Researcher: The target is a bacterial Nudix hydrolase domain-containing protein, and the site is a patch of strands beside a helix. The binder is a helical minibinder of 69 residues.

Target sequence: MVSTATAGVSGQYVTREDVIRFPDGAEATYTVVTNPDAAFVVPYFDNGDTVLVRQWRHAWDESSWEVPAGTVNLGEDALTCARRELAEETGLIATRYTSLGVVHGAAFLTGRGQLFLAEGITASDRNPETYEQDMEVLRLPFQEALQAALDGSIVHSGSVTALARAARALKRL

Starting binder: MSEEEIVRMMEKIKEMLARGGDKREVYKLALRVLREAERYVEENGETPEIRKVMRELWRALIKLAGRAH

In silico complex, binder last:
Amino acid sequence: MVSTATAGVSGQYVTREDVIRFPDGAEATYTVVTNPDAAFVVPYFDNGDTVLVRQWRHAWDESSWEVPAGTVNLGEDALTCARRELAEETGLIATRYTSLGVVHGAAFLTGRGQLFLAEGITASDRNPETYEQDMEVLRLPFQEALQAALDGSIVHSGSVTALARAARALKRL
Amino acid sequence: MSEEEIVRMMEKIKEMLARGGDKREVYKLALRVLREAERYVEENGETPEIRKVMRELWRALIKLAGRAH
């Protein structure tokens, strides 16, 4: 037996409370926040480099180094989102994408983080060096990005997961 | 920039960090030195000293992003 009540709406987020009745007669109330999916992409250059982007995170009151990522738009699939976000945030175009699976955020969130490894990075019509802007984009060896995820210097959970799964797929663990 | 100059600039960065220097200023200097080290490697090949400096720079750049005060 299930009942549902909306508790709030803010932009794309809908908060609801679900009351669940179990076969033994016990009841539980669950808070659920509906949010959109996101795509995360780890670019991997032939020379072993990757790219991190700097993101202001208002809820944390700090900047965070993260893999390229963004919200999946209505009517967009996650791979299309990954390609778009990589290009928008870094100017990079990759020819080969491998899915690294799904991760969830907090347990009350419905949105999926859909993770990708992007390889075969080619020079865009724009100069590829434009992704090396001083304060917002950092190109570095993949192993240094992975080390930053492992030692806690990167705190963004989707990025840590994406880097770890990319490392396994690349046999860099 | 020469290998010796790059190493000296890294020592300057370490001193600025120890004194609590302006994070933005230190970040910009670290990024400049990293680019000079990358150019050095492209032209001359990697040395143990330059490899160490570049690792320290990447780690510093990542850590300097965390606070915006």

How do they meet?

Modeller: On the binder's third helix, W58, L61, I62 and A65 cover a largely hydrophobic surface that includes target W65, L138, L140, P141 and A148, while binder R55 and R59 pair with target E144. From the second helix, Y27 rests against target W65 and M135. All structures and outcomes here are predictions, with no measurements behind them.

Researcher: What does A65G do in the third helix?

Modeller: It is predicted to boost binding. The alanine rests on target W65, whereas glycine only grazes target R54, S63, S64 and W65, and binder I62 gains contact with target L138. Removing the methyl group may let the helix settle better against the strands. This mutant becomes the working design.

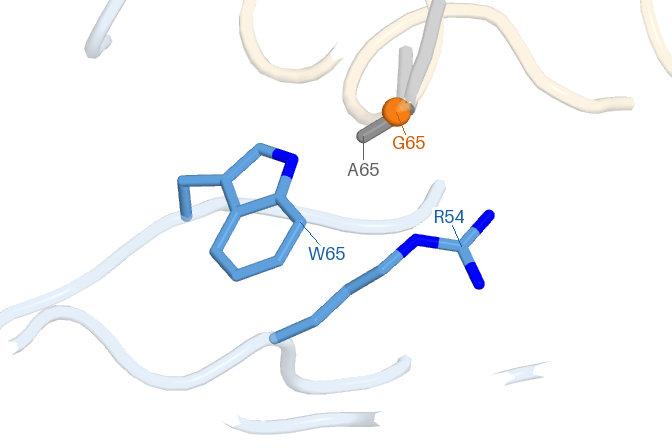
A65G beside target R54 and W65, with the old side chain gray, the new one orange and target residues blue. In every panel, a dashed line is a polar contact in that particular model; some don't hold up in repeat predictions, and the text doesn't count them.

Researcher: And W58M+G65A?

Modeller: That mutant ranks lower. Binder W58 spans target L138, L140, P141 and E144 and hydrogen-bonds to the backbone of target R139; methionine keeps only L140. Losing the broad ring probably matters, but the mutant also undoes the helpful glycine, so the blame cannot be divided.

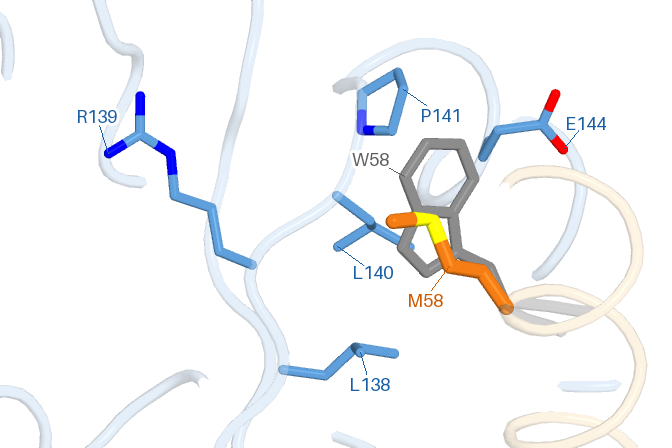
W58M with target L138, R139, L140, P141 and E144.

Researcher: How about W58P+H69Y?

Modeller: The pair is computed to be unfavorable. Proline reaches target L138 and L140 but loses tryptophan's other contacts, and it may distort the helix. The binder shifts, and its R59 gains packing with target E144 and a salt bridge to target D151, evidently not enough. Neither histidine nor tyrosine at the binder's tail holds a lasting contact.

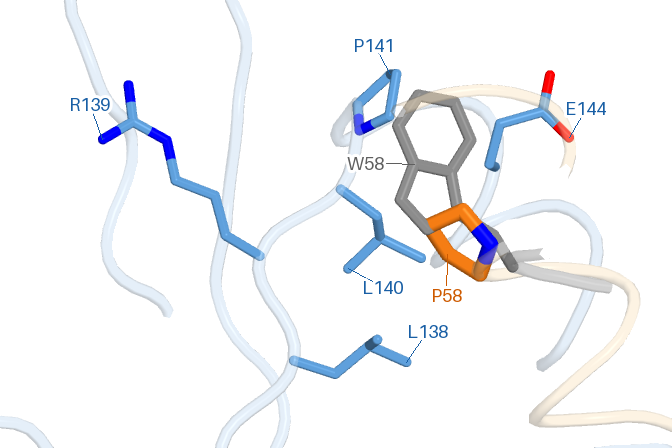
W58P with target L138, R139, L140, P141 and E144.

Researcher: What happens with R59K, also in the third helix?

Modeller: It is predicted to diminish binding. Lysine keeps the charge but loses the salt bridge to target E144, perhaps lacking arginine's reach. Binder L31 and R35 pick up target E132, and binder L61 replaces I62 against target L138, while binder Y27 leaves target R54.

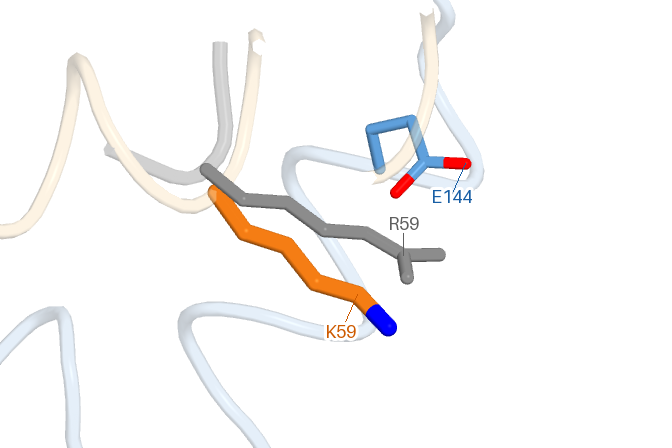
R59K with target E144.

Researcher: And nearby L61Y?

Modeller: It ranks far lower. The backbone of binder L61 hydrogen-bonds to target W65; with tyrosine, that bond gives way to packing against target W65 and L138. The larger ring plausibly holds the helix away from its preferred seat.

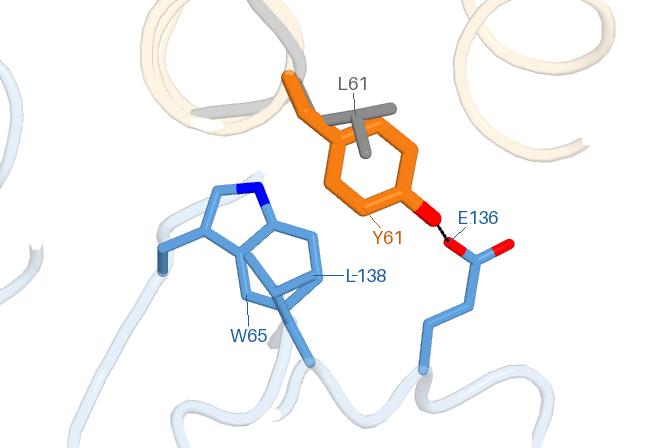
L61Y with target W65, E136 and L138.

Researcher: What about L31R+I62L, in the second and third helices?

Modeller: Together they are predicted to be helpful, and both join the working design. Arginine keeps leucine's contact with target M135 and adds hydrogen bonds to the backbone of target D134, M135 and V137, a natural role for its guanidinium group. Binder L62 still covers target W65 and A148, but trades target L138 and S153 for L140. Either change, or both, could supply the gain.

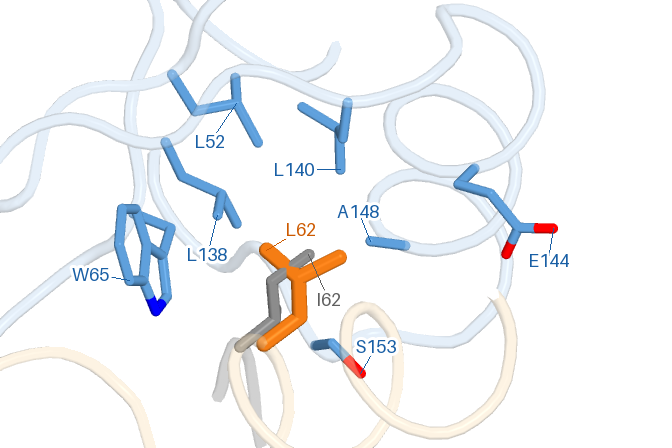
I62L with target L52, W65, L138, L140, E144, A148 and S153.

Researcher: How does K28D+L62V fare?

Modeller: It is predicted to be harmful. The shorter valine keeps target W65 but misses L140 and A148, probably underfilling that hydrophobic patch. In the second helix, aspartate loses lysine's faint contact with target M135, and binder Y27 comes off target R54.

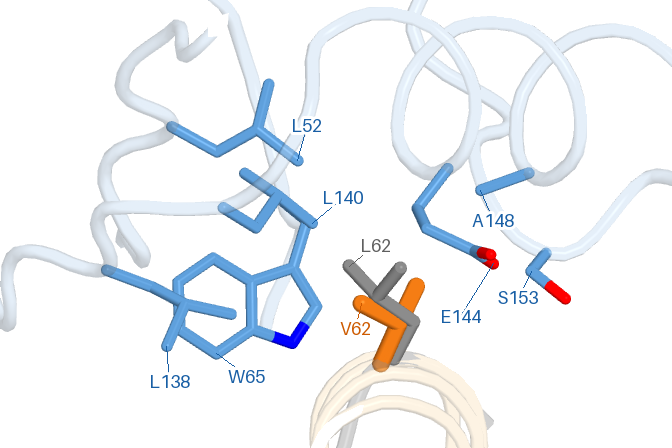
L62V with target L52, W65, L138, L140, E144, A148 and S153.

Researcher: And R55A+W58H+G66P, all in the third helix?

Modeller: This mutant ranks lower. Alanine scarcely reaches target E144, where arginine packs, and histidine keeps target L140 and P141 but loses E144. Proline skims target S63 and W65 as glycine does, along with E62 and S153. Thinner coverage of E144 may be the cost, though no change is isolated here.

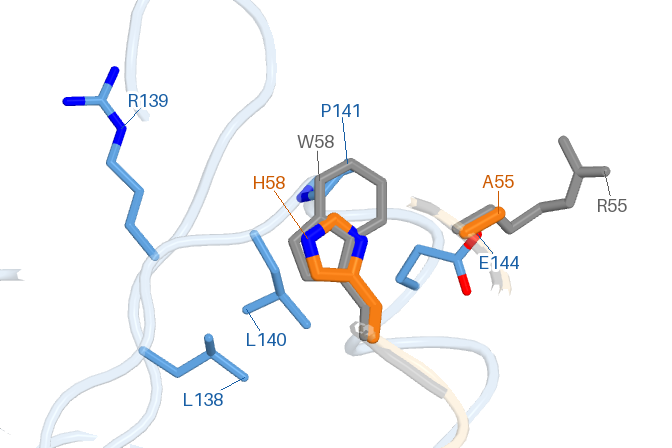
W58H and R55A with target L138, R139, L140, P141 and E144.

Researcher: What does K28Q+L34W do in the second helix?

Modeller: It is computed to be unfavorable. Glutamine drops the light contact with target M135, yet tryptophan lies against target L138, which leucine only brushes. Binder W58 also gains L138, and binder R31 pairs with target E136. These contacts do not explain the decline.

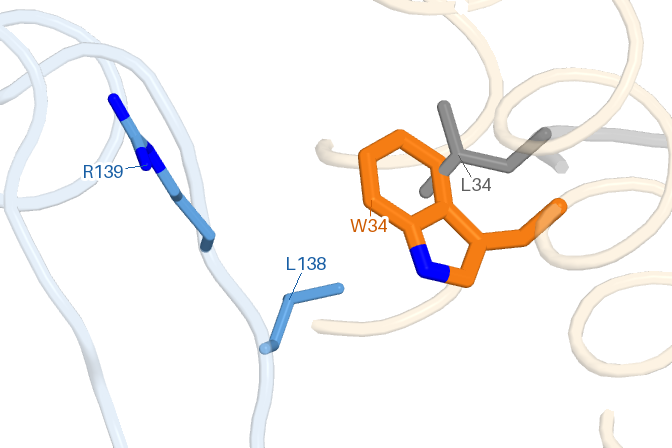
L34W with target L138 and R139.

Researcher: And R59M+G66D?

Modeller: The combination is predicted to diminish binding. Uncharged methionine cannot keep the salt bridge to target E144, and binder L62 slips off target A148. Aspartate grazes target E62 and S63 rather than S63 and W65, which may bring like charges too close.

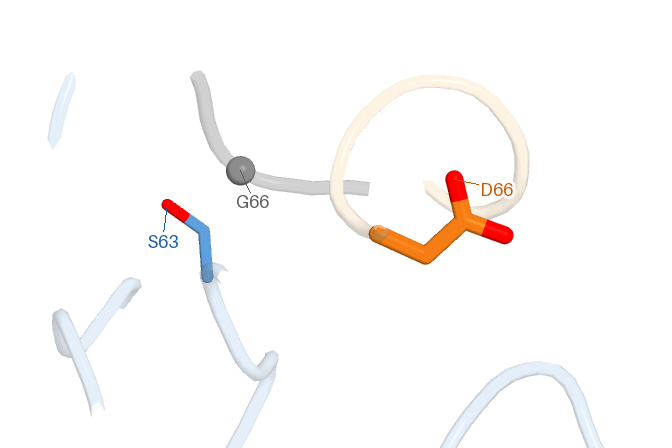
G66D near target S63, with the old binder laid onto the new pose.

Researcher: What about R55A+W58H+R67K?

Modeller: It ranks far lower. Histidine retains contact with target L140, P141 and E144, even hydrogen-bonding to E144. But alanine gives up the packing there, binder R59 loses its salt bridge, and binder L62 leaves target A148. At the helix end, lysine loses arginine's glancing contacts with target R54 and S63. The new hydrogen bond seems a poor substitute for the arginines around E144.

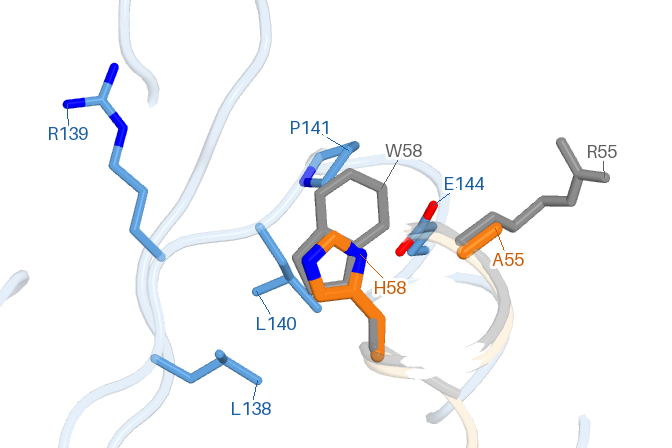
W58H and R55A with target L138, R139, L140, P141 and E144.

Researcher: And W58H alone?

Modeller: It is predicted to be harmful. The smaller ring keeps target L140 and P141 but loses E144, suggesting that tryptophan's broad surface is what suits this spot. The drop is milder than with R55A+W58H+R67K, so the accompanying changes probably add a cost there.

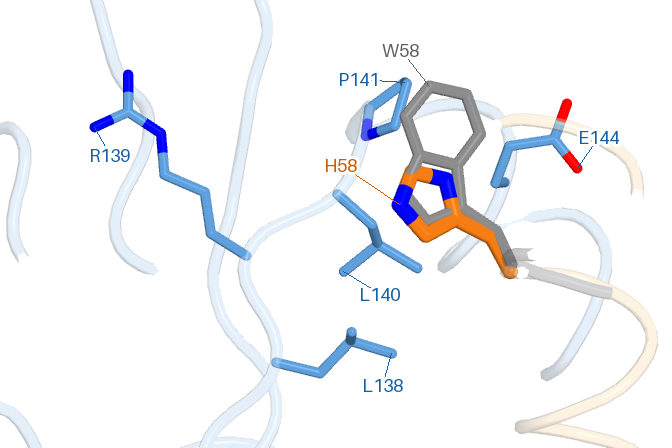
W58H with target L138, R139, L140, P141 and E144.

Researcher: How does D22S+G66P+R67K fare?

Modeller: It ranks higher, and all three changes enter the working design. Where glycine only skims the surface, proline packs against target W65 and forms a backbone-to-backbone hydrogen bond with target S63. Lysine replaces arginine's faint contacts with a salt bridge to target E62. The backbone of binder L62 also bonds to target W65, although binder W58 loses target E144. Binder position 22, in a loop, has no lasting contact either way. Proline's rigidity may position the helix end and its lysine, but that is an inference: each change also appears in a lower-ranking mutant alongside R55A+W58H.

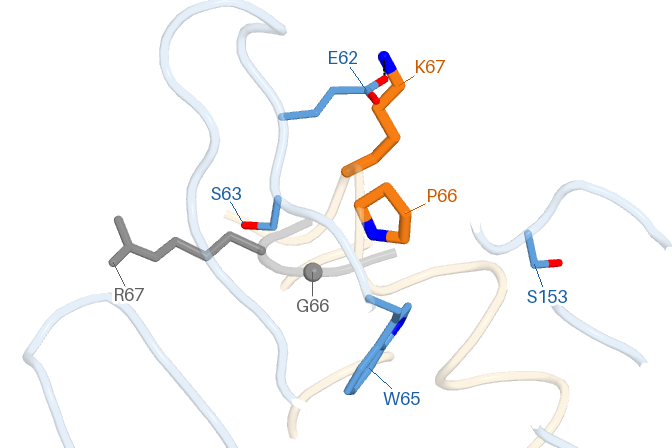
G66P and R67K with target E62, S63, W65 and S153, the old binder laid onto the new pose.

Researcher: What does R55A+W58H do on this working design?

Modeller: It is computed to be strongly unfavorable. Binder position 55 hardly meets target E144 before or after, and histidine adds packing and a hydrogen bond to E144. Farther along, however, binder L62, G65 and P66 lose their backbone hydrogen bonds to target W65, R54 and S63, respectively. The local gain may come at the price of unseating the helix end.

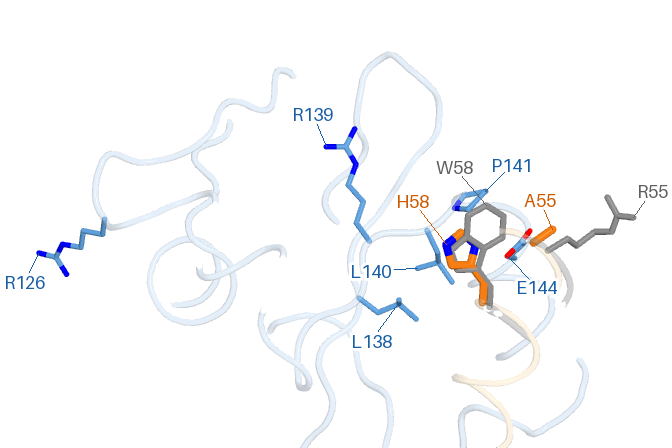
W58H and R55A with target R126, L138, R139, L140, P141 and E144.

Researcher: And G21A+K52E?

Modeller: That mutant ranks lower. Neither binder position, 21 in a loop or 52 in the third helix, holds a contact before or after, yet the same backbone hydrogen bonds from binder L62, G65 and P66 disappear. An indirect effect of loop shape or charge is possible, but the contacts do not reveal the cause.

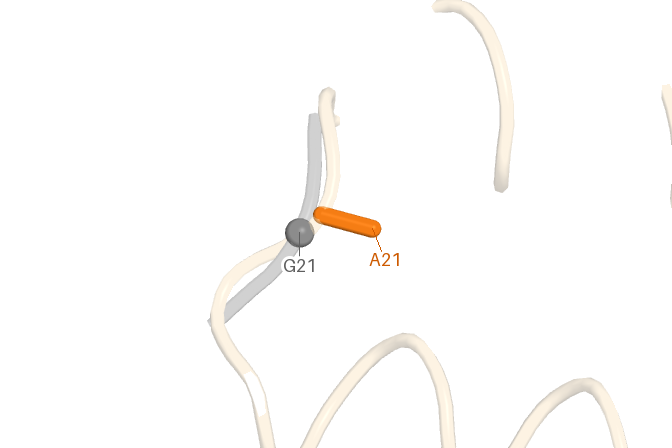
G21A, with no target residue close enough to be drawn.

Researcher: Which design is best overall?

Modeller: The one carrying L31R+I62L+A65G together with D22S+G66P+R67K. It ranks far higher than the start, and its interface is predicted with confidence.

Final sequence: MSEEEIVRMMEKIKEMLARGGSKREVYKLARRVLREAERYVEENGETPEIRKVMRELWRALLKLGPKAH

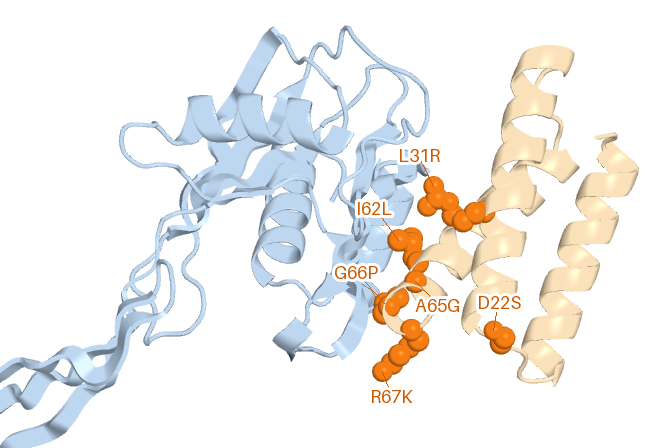
The whole final complex, with the target pale blue, the binder pale orange and side chains that differ from the start as orange spheres.

Researcher: So what does this target want from a binder?

Modeller: The predictions favor a hydrophobic center, with binder W58 spreading a large ring over target L140 and P141, and binder L62 reaching target W65, L140 and A148. Around it they favor positive side chains facing acids: binder R31 with target E136, R59 with target E144, and K67 with target E62. Binder Y27 adds hydrogen bonds to target R54 and E136.

They also favor a closely seated end to the third helix, where binder L61, L62, tiny G65 and rigid P66 make backbone hydrogen bonds to target W65, R54 and S63. They argue against a smaller residue at binder position 58, lysine at 59 and tyrosine at 61, and, from combined changes only, against alanine at 55, methionine at 59, valine at 62 and aspartate at 66. Extra side-chain contact is predicted to be a poor trade when it costs those backbone bonds.